# Designing a minibinder against a Bacillales SprT-like protein

The surface this binder covers on its target, an SprT-like protein from Bacillales, is a stretch of helix with an adjoining loop, plus a neighboring patch of aromatic and leucine side chains. The binder has 63 residues and three helices. Every effect below is judged from a predicted complex, so structures and outcomes alike are computed, not measured.

Target sequence: MSCHFTEEDLVNYARRFAKEHWGREFDIRIELVNRDWRRKLASYHFNSKTGNKFIRMSKVVNRRYSNEEVLNSLLHEMVHWVLHTTGKPFRDDSKEFVAECIRVGASFSKTKTAQRAFKDYSKSLDN

Starting binder: QIFKYGKTGREYIEKVKKKPRKIRLKMLRDIIEILPTYPNDKNGRRLFRLFLKEYRKVKKEGQ

The predicted pose of the binder on its target:
Amino acid sequence: MSCHFTEEDLVNYARRFAKEHWGREFDIRIELVNRDWRRKLASYHFNSKTGNKFIRMSKVVNRRYSNEEVLNSLLHEMVHWVLHTTGKPFRDDSKEFVAECIRVGASFSKTKTAQRAFKDYSKSLDN
Amino acid sequence: QIFKYGKTGREYIEKVKKKPRKIRLKMLRDIIEILPTYPNDKNGRRLFRLFLKEYRKVKKEGQ
């Protein structure tokens, strides 16, 4: 089955996750684009200069996955967001990130090799 | 719940099983030390017990 969640759908799920797992408001953007990529389903972005933060997802990529798989990738990026915004180690290979994913049920599996492990998030936002 | 409970933890344990014993103990201990920081989370307590059981199993192999 193919995932056709709108940006509004994704934000509504993100609000539920934020309240359920952390008792927080979900106060960043989800940017849903029409770009195809192979490395991952989603990514967490932040700009340390402006404080701007968002999660990017793709309609094209999402259609290759189920609703459950897409929501799990959203939750994975939300773990980055929460750890980052509470001043904790938040990289994919930190024990804090791994433990939080385990706790909330977010996957840390990329479906592909180590070179598809995410680049440093701060690097992509610093420009 | 939208996701299968405990799946991520079980997947992590399967990755752990592929490592040398010393690394397995460290990987399991790291999780065991973090999960109790959420004392009112029943899911976290269940996962803590799962990881502790696996840790004890790995320790027993060395005796």
């Amino acid at each position: 089955m193919s995932c056709h969640f709108t940006e509004e759908d994704l934000v509504n799920y993100a609000r539920r996750f934020a309240k359920e797992h952390w008792g927080r408001e979900f106060d960043i953007r989800i940017e849903l684009v029409n770009r195809d990529w192979r490395r991952k389903l989603a990514s967490y972005h932040f700009n340390s200069k402006t404080g701007n933060k968002f999660i990017r997802m793709s309609k094209v990529v999402n259609r290759r996955y189920s609703n459950e798989e897409v929501l799990n990738s959203l939750l994975h990026e939300m773990v980055h967001w929460v750890l980052h915004t509470t001043g904790k180690p938040f990289r994919d290979d930190s024990k804090e990130f791994v433990a939080e994913c385990i706790r909330v049920g977010a996957s840390f599996s990329k479906t592909k090799t180590a070179q598809r492990a995410f680049k440093d998030y701060s690097k992509s936002l610093d420009n | 719940q939208i996701f299968k409970y405990g799946k991520t933890g079980r997947e992590y344990i399967e990755k752990v099983k592929k490592k040398p014993r010393k690394i397995r103990l460290k990987m399991l201990r790291d999780i065991i030390e973090i999960l109790p920081t959420y004392p009112n989370d029943k899911n976290g307590r269940r996962l803590f017990r799962l990881f502790l059981k696996e840790y004890r199993k790995v320790k027993k192999e060395g005796q």

Each round mutates the current lead, initially the starting binder, and is compared with it. Mutations come in pairs, which limits what can be attributed to either one.

## Round 1

Changing F to L at position 3 and E to K at position 11 is predicted to be strongly deleterious. In the binder's N-terminal loop, leucine touches the same target residues as phenylalanine (F17, E68, L71, N72, L75), but may fill that site less well. Position 11, in helix 1, loses its faint contact with target S107, and binder I2 leaves target F17.

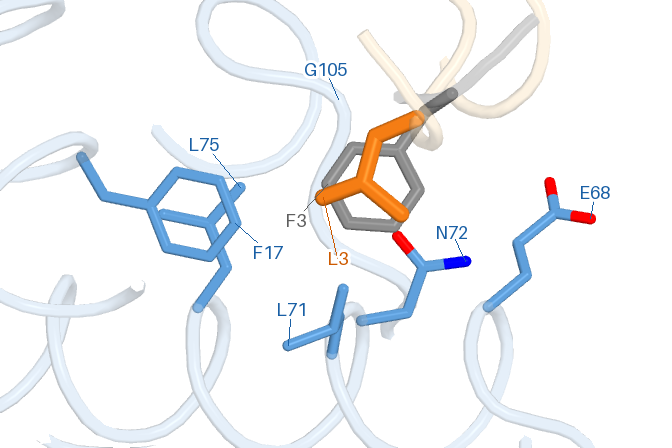
F to L at position 3 near target F17, L71 and L75, with the old side chain gray, the new one orange and target residues blue. Only one of the repeated predictions is pictured each time, with dashes for its possible hydrogen bonds; the text follows the consensus of the predictions, so the two can differ.

## Round 2

D to G at position 30 with L to Y at position 47 is also predicted to be highly deleterious. Glycine only grazes target K95, where aspartate rested, and may loosen helix 2. In helix 3, the bulkier tyrosine keeps target I102 but loses R103, as does binder L35.

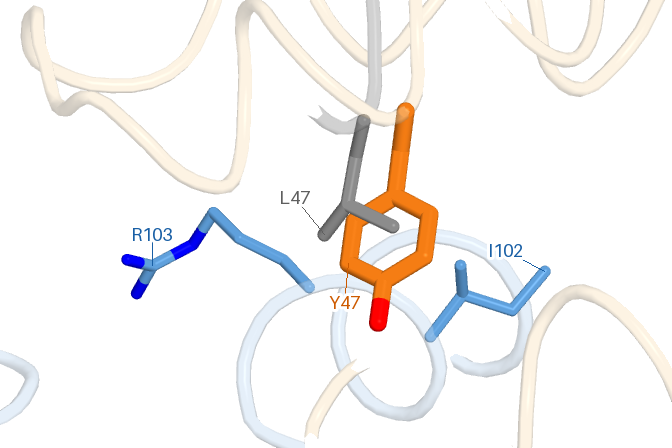
L to Y at position 47, with target I102 and R103.

## Round 3

For F to T at position 3 and D to E at position 41, the prediction is a large deleterious effect. Small, polar threonine gives up the phenylalanine's packing and just brushes target L75, V104 and G105. In the loop before helix 3, glutamate loses the aspartate's salt bridge to target R103. Either loss could matter.

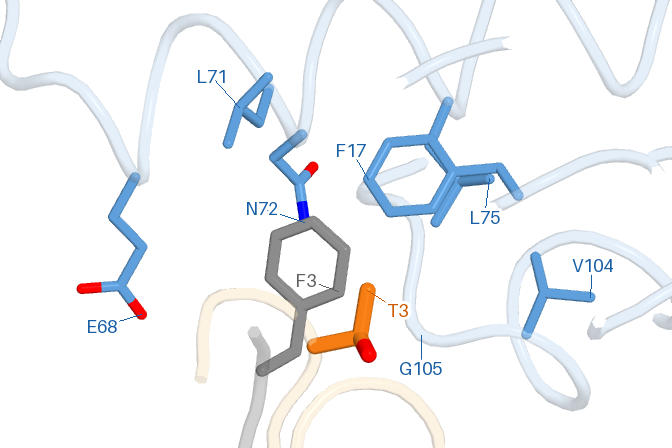
F to T at position 3, with target F17, L71, L75 and G105.

## Round 4

Swapping F to Y at position 3 and Y to F at position 38 is predicted to be very deleterious. The added hydroxyl at position 3 hydrogen bonds to target H21, and the ring leaves F17 and L71, suggesting a poor match for that greasy site. Loop position 38 loses its hydrogen bond to target E100 and shifts from R103 toward L83, E96 and A99.

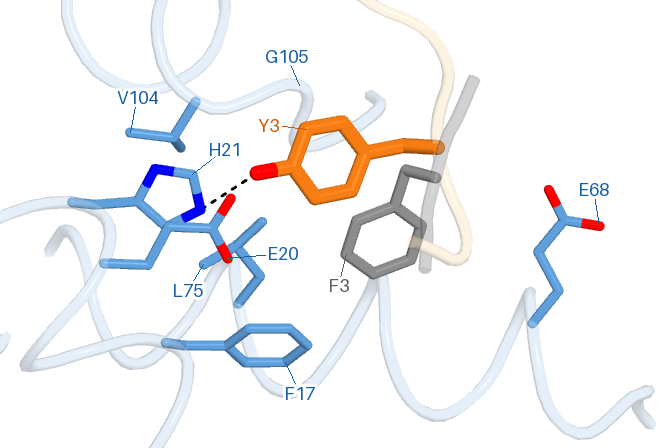
F to Y at position 3, with target F17, H21, L75 and G105.

## Round 5

Y to F at position 12 plus I to F at position 34 comes out strongly deleterious in the prediction. In helix 1, the new ring keeps target V98, I102 and F108 and adds F118. In helix 2, phenylalanine keeps target K95 and E96 but loses A99, perhaps because it is too large to sit as isoleucine does. Binder T8 also loses its backbone hydrogen bond to target G105.

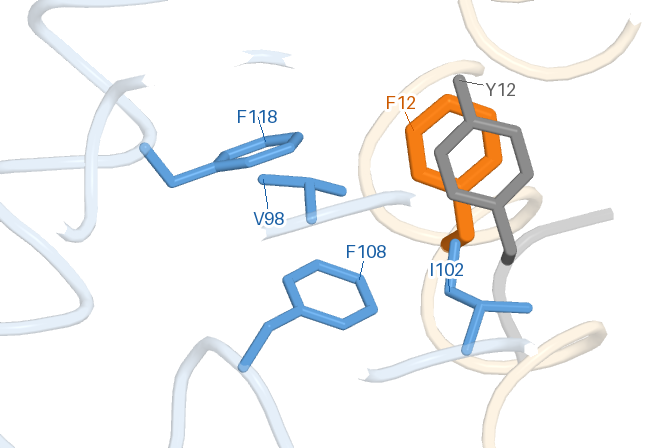
Y to F at position 12, with target V98, I102, F108 and F118.

## Round 6

T to V at position 8 with I to K at position 23 is predicted to be beneficial, and both are carried forward. In helix 1, valine gives up threonine's hydrogen bonds to the backbone of target G105 and A106, yet still packs against both, along with I102 and F108, and adds S107. Nonpolar packing apparently suffices here. Neither residue at position 23 touches the target steadily, though lysine may suit an exposed spot on helix 2.

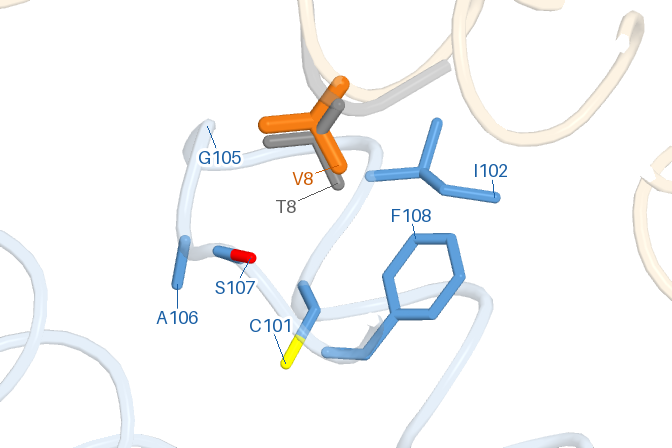
T to V at position 8, with target I102 and G105 through F108.

## Round 7

Y to P at position 38 and L to Y at position 47 are predicted to be severely deleterious, and the binder cannot be placed with confidence. Proline removes the ring that lay against target E100 and R103 and constrains the loop, while tyrosine adds bulk near target I102. Without a reliable complex, these explanations remain guesses.

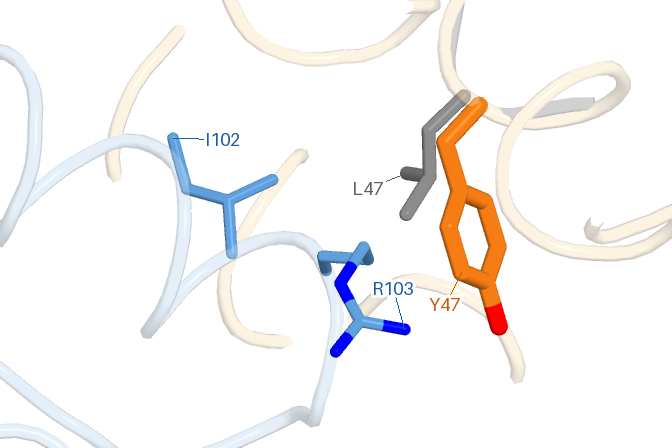
L to Y at position 47, overlaid on the earlier design's pose, with target I102 and R103.

## Round 8

A beneficial effect is predicted for I to M at position 2 with Y to P at position 5, and this variant becomes the current lead. Flexible methionine keeps isoleucine's contacts with target Y13, F17 and L71. Proline packs against target R103, where tyrosine had no steady contact, and may help set the start of helix 1. Binder E11 gains a hydrogen bond to target S107 and binder K15 reaches F108, while binder V8 leaves I102 and A106.

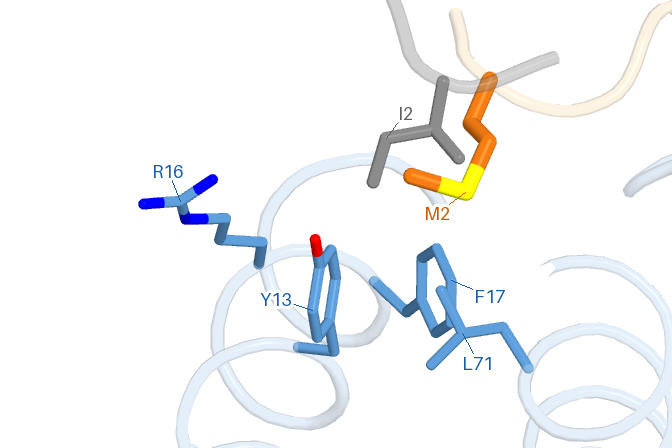
I to M at position 2, with target Y13, F17 and L71.

## Round 9

P to R at position 5 together with D to L at position 41 is predicted to be strongly deleterious. Arginine hydrogen bonds to the backbone of target R103, but brings a like charge close to it. Leucine touches R103 without replacing the salt bridge. Farther away, binder K19 and M27 lose the lead's contacts with target F118.

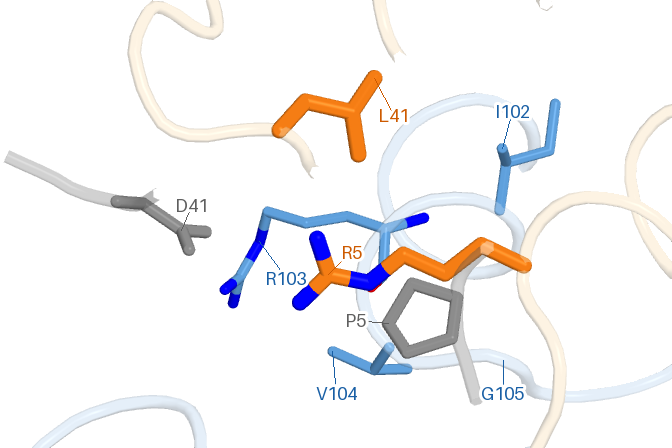
P to R at position 5 and D to L at position 41, with target I102 through G105.

## Round 10

Trimming I to V at position 32 and I to V at position 34 is predicted to be neutral, so the current lead stays. Position 32 makes no steady target contact either way. Valine at position 34 drops target E96 but retains K95 and A99, which suggests a smaller branched side chain is enough.

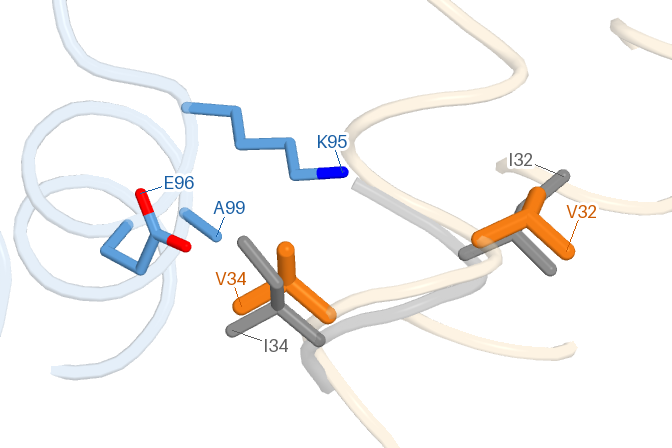
I to V at positions 32 and 34, with target K95, E96 and A99.

## Round 11

K to L at position 15 with I to V at position 34 is predicted to be deleterious. Valine keeps all of isoleucine's partners this time and was tolerated in round 10, so suspicion falls on position 15 in helix 1. Leucine still touches target F108 and F118, but lacks the positive charge that can interact favorably with aromatic rings. Binder E11 also loses its hydrogen bond to target S107.

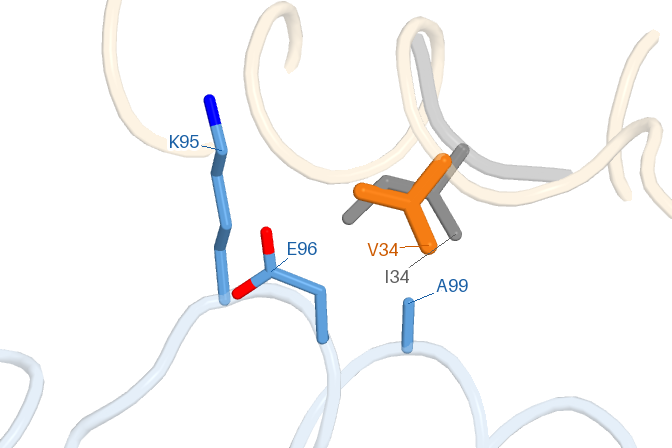
I to V at position 34, with target K95, E96 and A99.

## Round 12

The prediction for K to E at position 26 and Y to F at position 38 is strongly deleterious. Glutamate loses the lysine's packing against target L125, and its charge may be unwelcome near target D126. Phenylalanine again moves off target R103 toward L83 and A99. The current lead's Y38 has no hydrogen bond to E100, so losing that bond cannot be the explanation here.

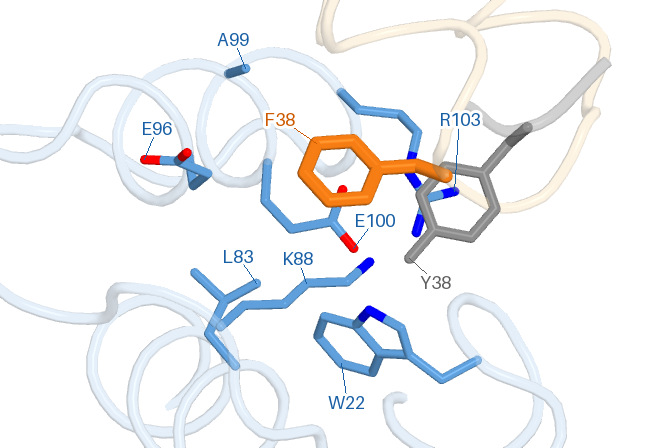
Y to F at position 38, with target L83, A99, E100 and R103.

## Round 13

Shrinking M to V at position 27 and Y to S at position 38 is predicted to be highly deleterious. From helix 2, methionine spans target F118, Y121, S122 and L125, whereas valine reaches only L125. Serine loses the packing against target E100 and R103. Both replacements appear too short for their sites.

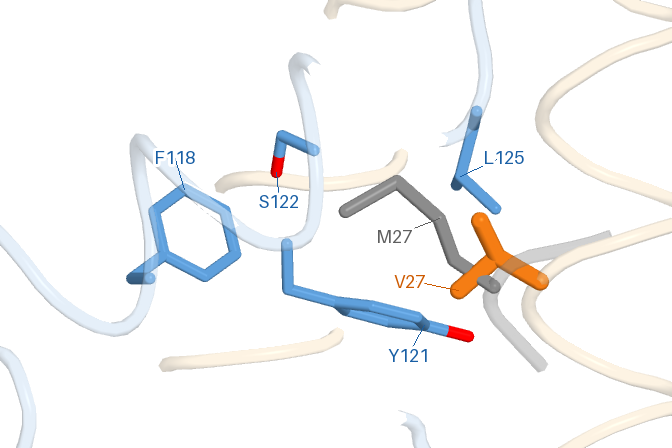
M to V at position 27, with target F118, Y121, S122 and L125.

## Round 14

K to Y at position 23 with D to E at position 41 has a deleterious predicted effect. In the current lead, K23 forms a salt bridge with target D126. Tyrosine substitutes a hydrogen bond and packing on L125 and D126, which may not repay the lost charge pairing. Glutamate keeps the bridge to target R103, unlike in round 3, but could still contribute to the decline.

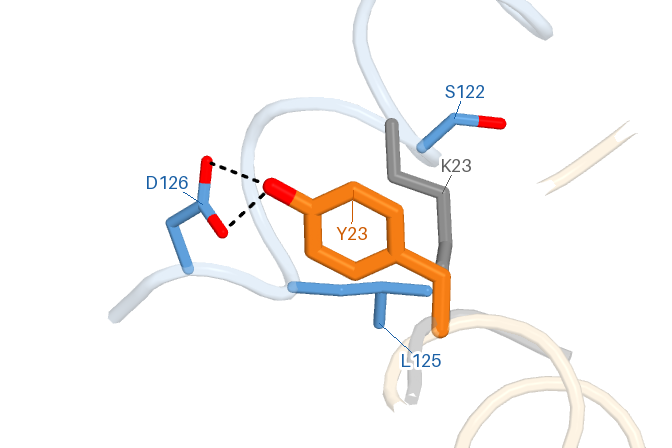
K to Y at position 23, with target S122, L125 and D126.

## Round 15

Y to I at position 12 and F to L at position 51 are predicted to be severely deleterious, leaving the binder's placement uncertain. Both remove rings that lay on target I102, and binder Y12 also covered V98, F108 and F118. The smaller side chains may underfill the interface or the binder's own core.

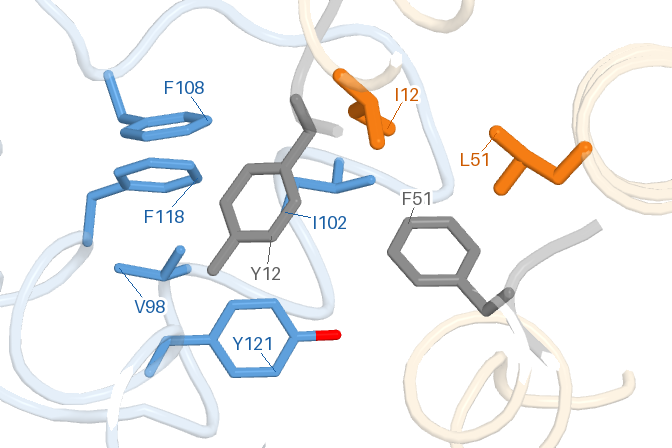
Y to I at position 12 and F to L at position 51, with target V98, I102, F108 and F118.

## Round 16

Introducing V to D at position 16 and Y to E at position 38 is predicted to be very deleterious. Valine only skimmed target F118, and aspartate, a poor helix former, makes no steady contact. Glutamate loses the ring's packing on target E100 and R103, and E100 may repel it.

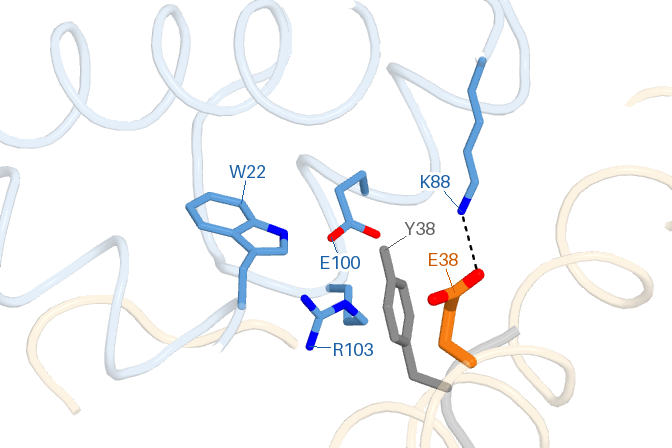
Y to E at position 38, with target E100 and R103.

## Round 17

Pairing M to V at position 27 with I to Y at position 34 is predicted to be deleterious. Valine now loses all the methionine's contacts with the target's C-terminal helix. Tyrosine leaves target K95, keeps E96 and A99, and hydrogen bonds to E100. Any benefit from that bond seems to be outweighed.

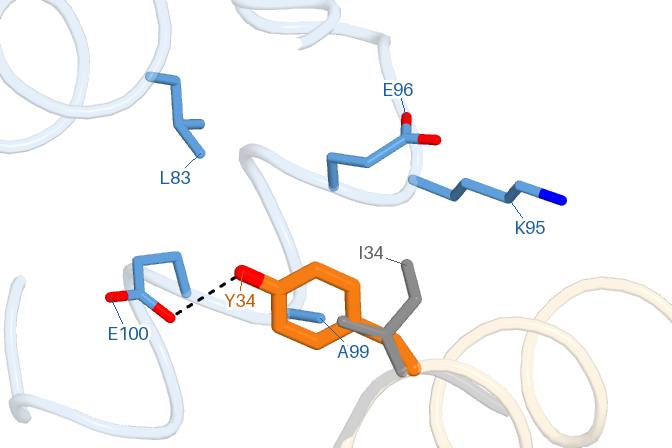
I to Y at position 34, with target K95, E96, A99 and E100.

## Round 18

With I to Y at position 31 and E to W at position 33, the predicted effect is severely deleterious and no dependable complex emerges. Isoleucine nestled against target V98, A99 and I102, where tyrosine may not fit. Tryptophan, also in helix 2, cannot reproduce glutamate's salt bridge to target K95.

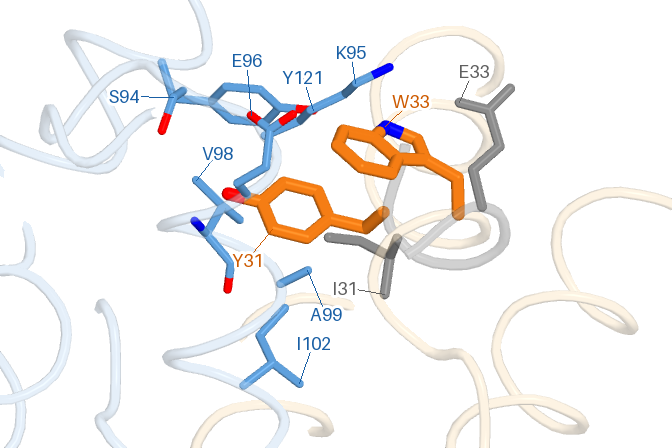
I to Y at position 31 and E to W at position 33, overlaid on the earlier design's pose, with target K95, V98, A99 and I102.

## Round 19

Q to M at position 1 plus K to E at position 15 is predicted to be strongly deleterious. Methionine packs on target E20, which glutamine hardly touched. Glutamate keeps target F108 but loses F118. As in round 11, this fits a preference for lysine beside those rings, although neither round isolates it.

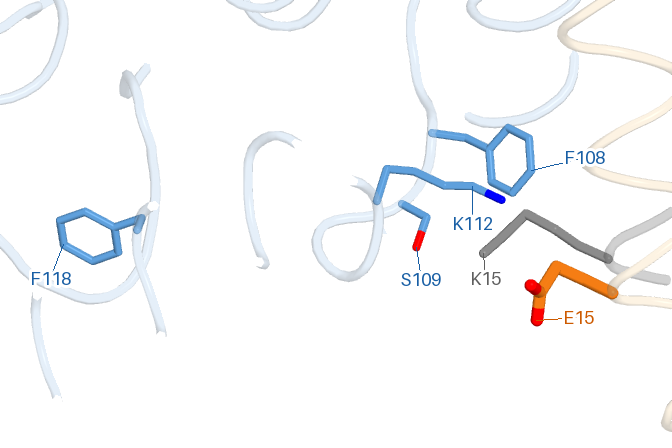
K to E at position 15, with target F108 and F118.

## What this target wants from a binder

The best design comes from round 8 and is predicted to be far better than the start, with a confidently modelled interface. It carries I to M at position 2, Y to P at position 5, T to V at position 8 and I to K at position 23.

Final binder: QMFKPGKVGREYIEKVKKKPRKKRLKMLRDIIEILPTYPNDKNGRRLFRLFLKEYRKVKKEGQ

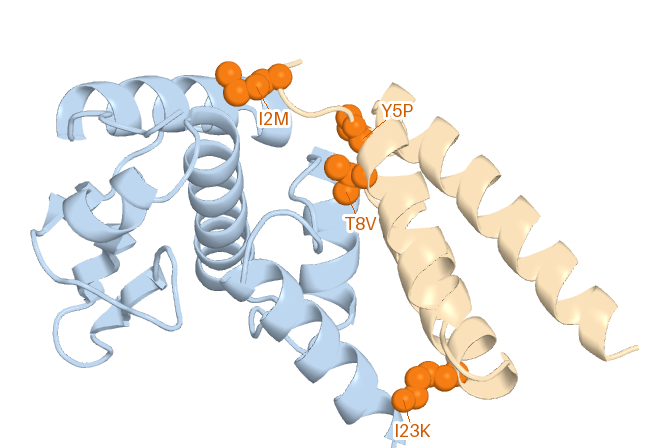
The final complex, with the target pale blue, the binder pale orange and side chains changed from the start as orange spheres.

The predictions favor a nonpolar center on target V98, A99 and I102, supplied by binder Y12, I31, L47 and F51, with isoleucine or valine at position 34. At the N-terminus, they favor M2 and F3 against target F17 and L71, followed by compact P5 and V8. Long M27 suits the target's C-terminal helix, K15 lies well against target F108 and F118, and Y38 covers target E100 and R103.

Around the rim, they favor complementary charges: binder K23 with target D126, binder E33 with target K95, and binder D41 with target R103.

Since mutations come in pairs, the cautions are inferences. The predictions argue against replacing F3 or Y38, even with similar rings, shortening M27, adding bulk at positions 31, 34 or 47, and putting acidic side chains at positions 15, 16 or 26.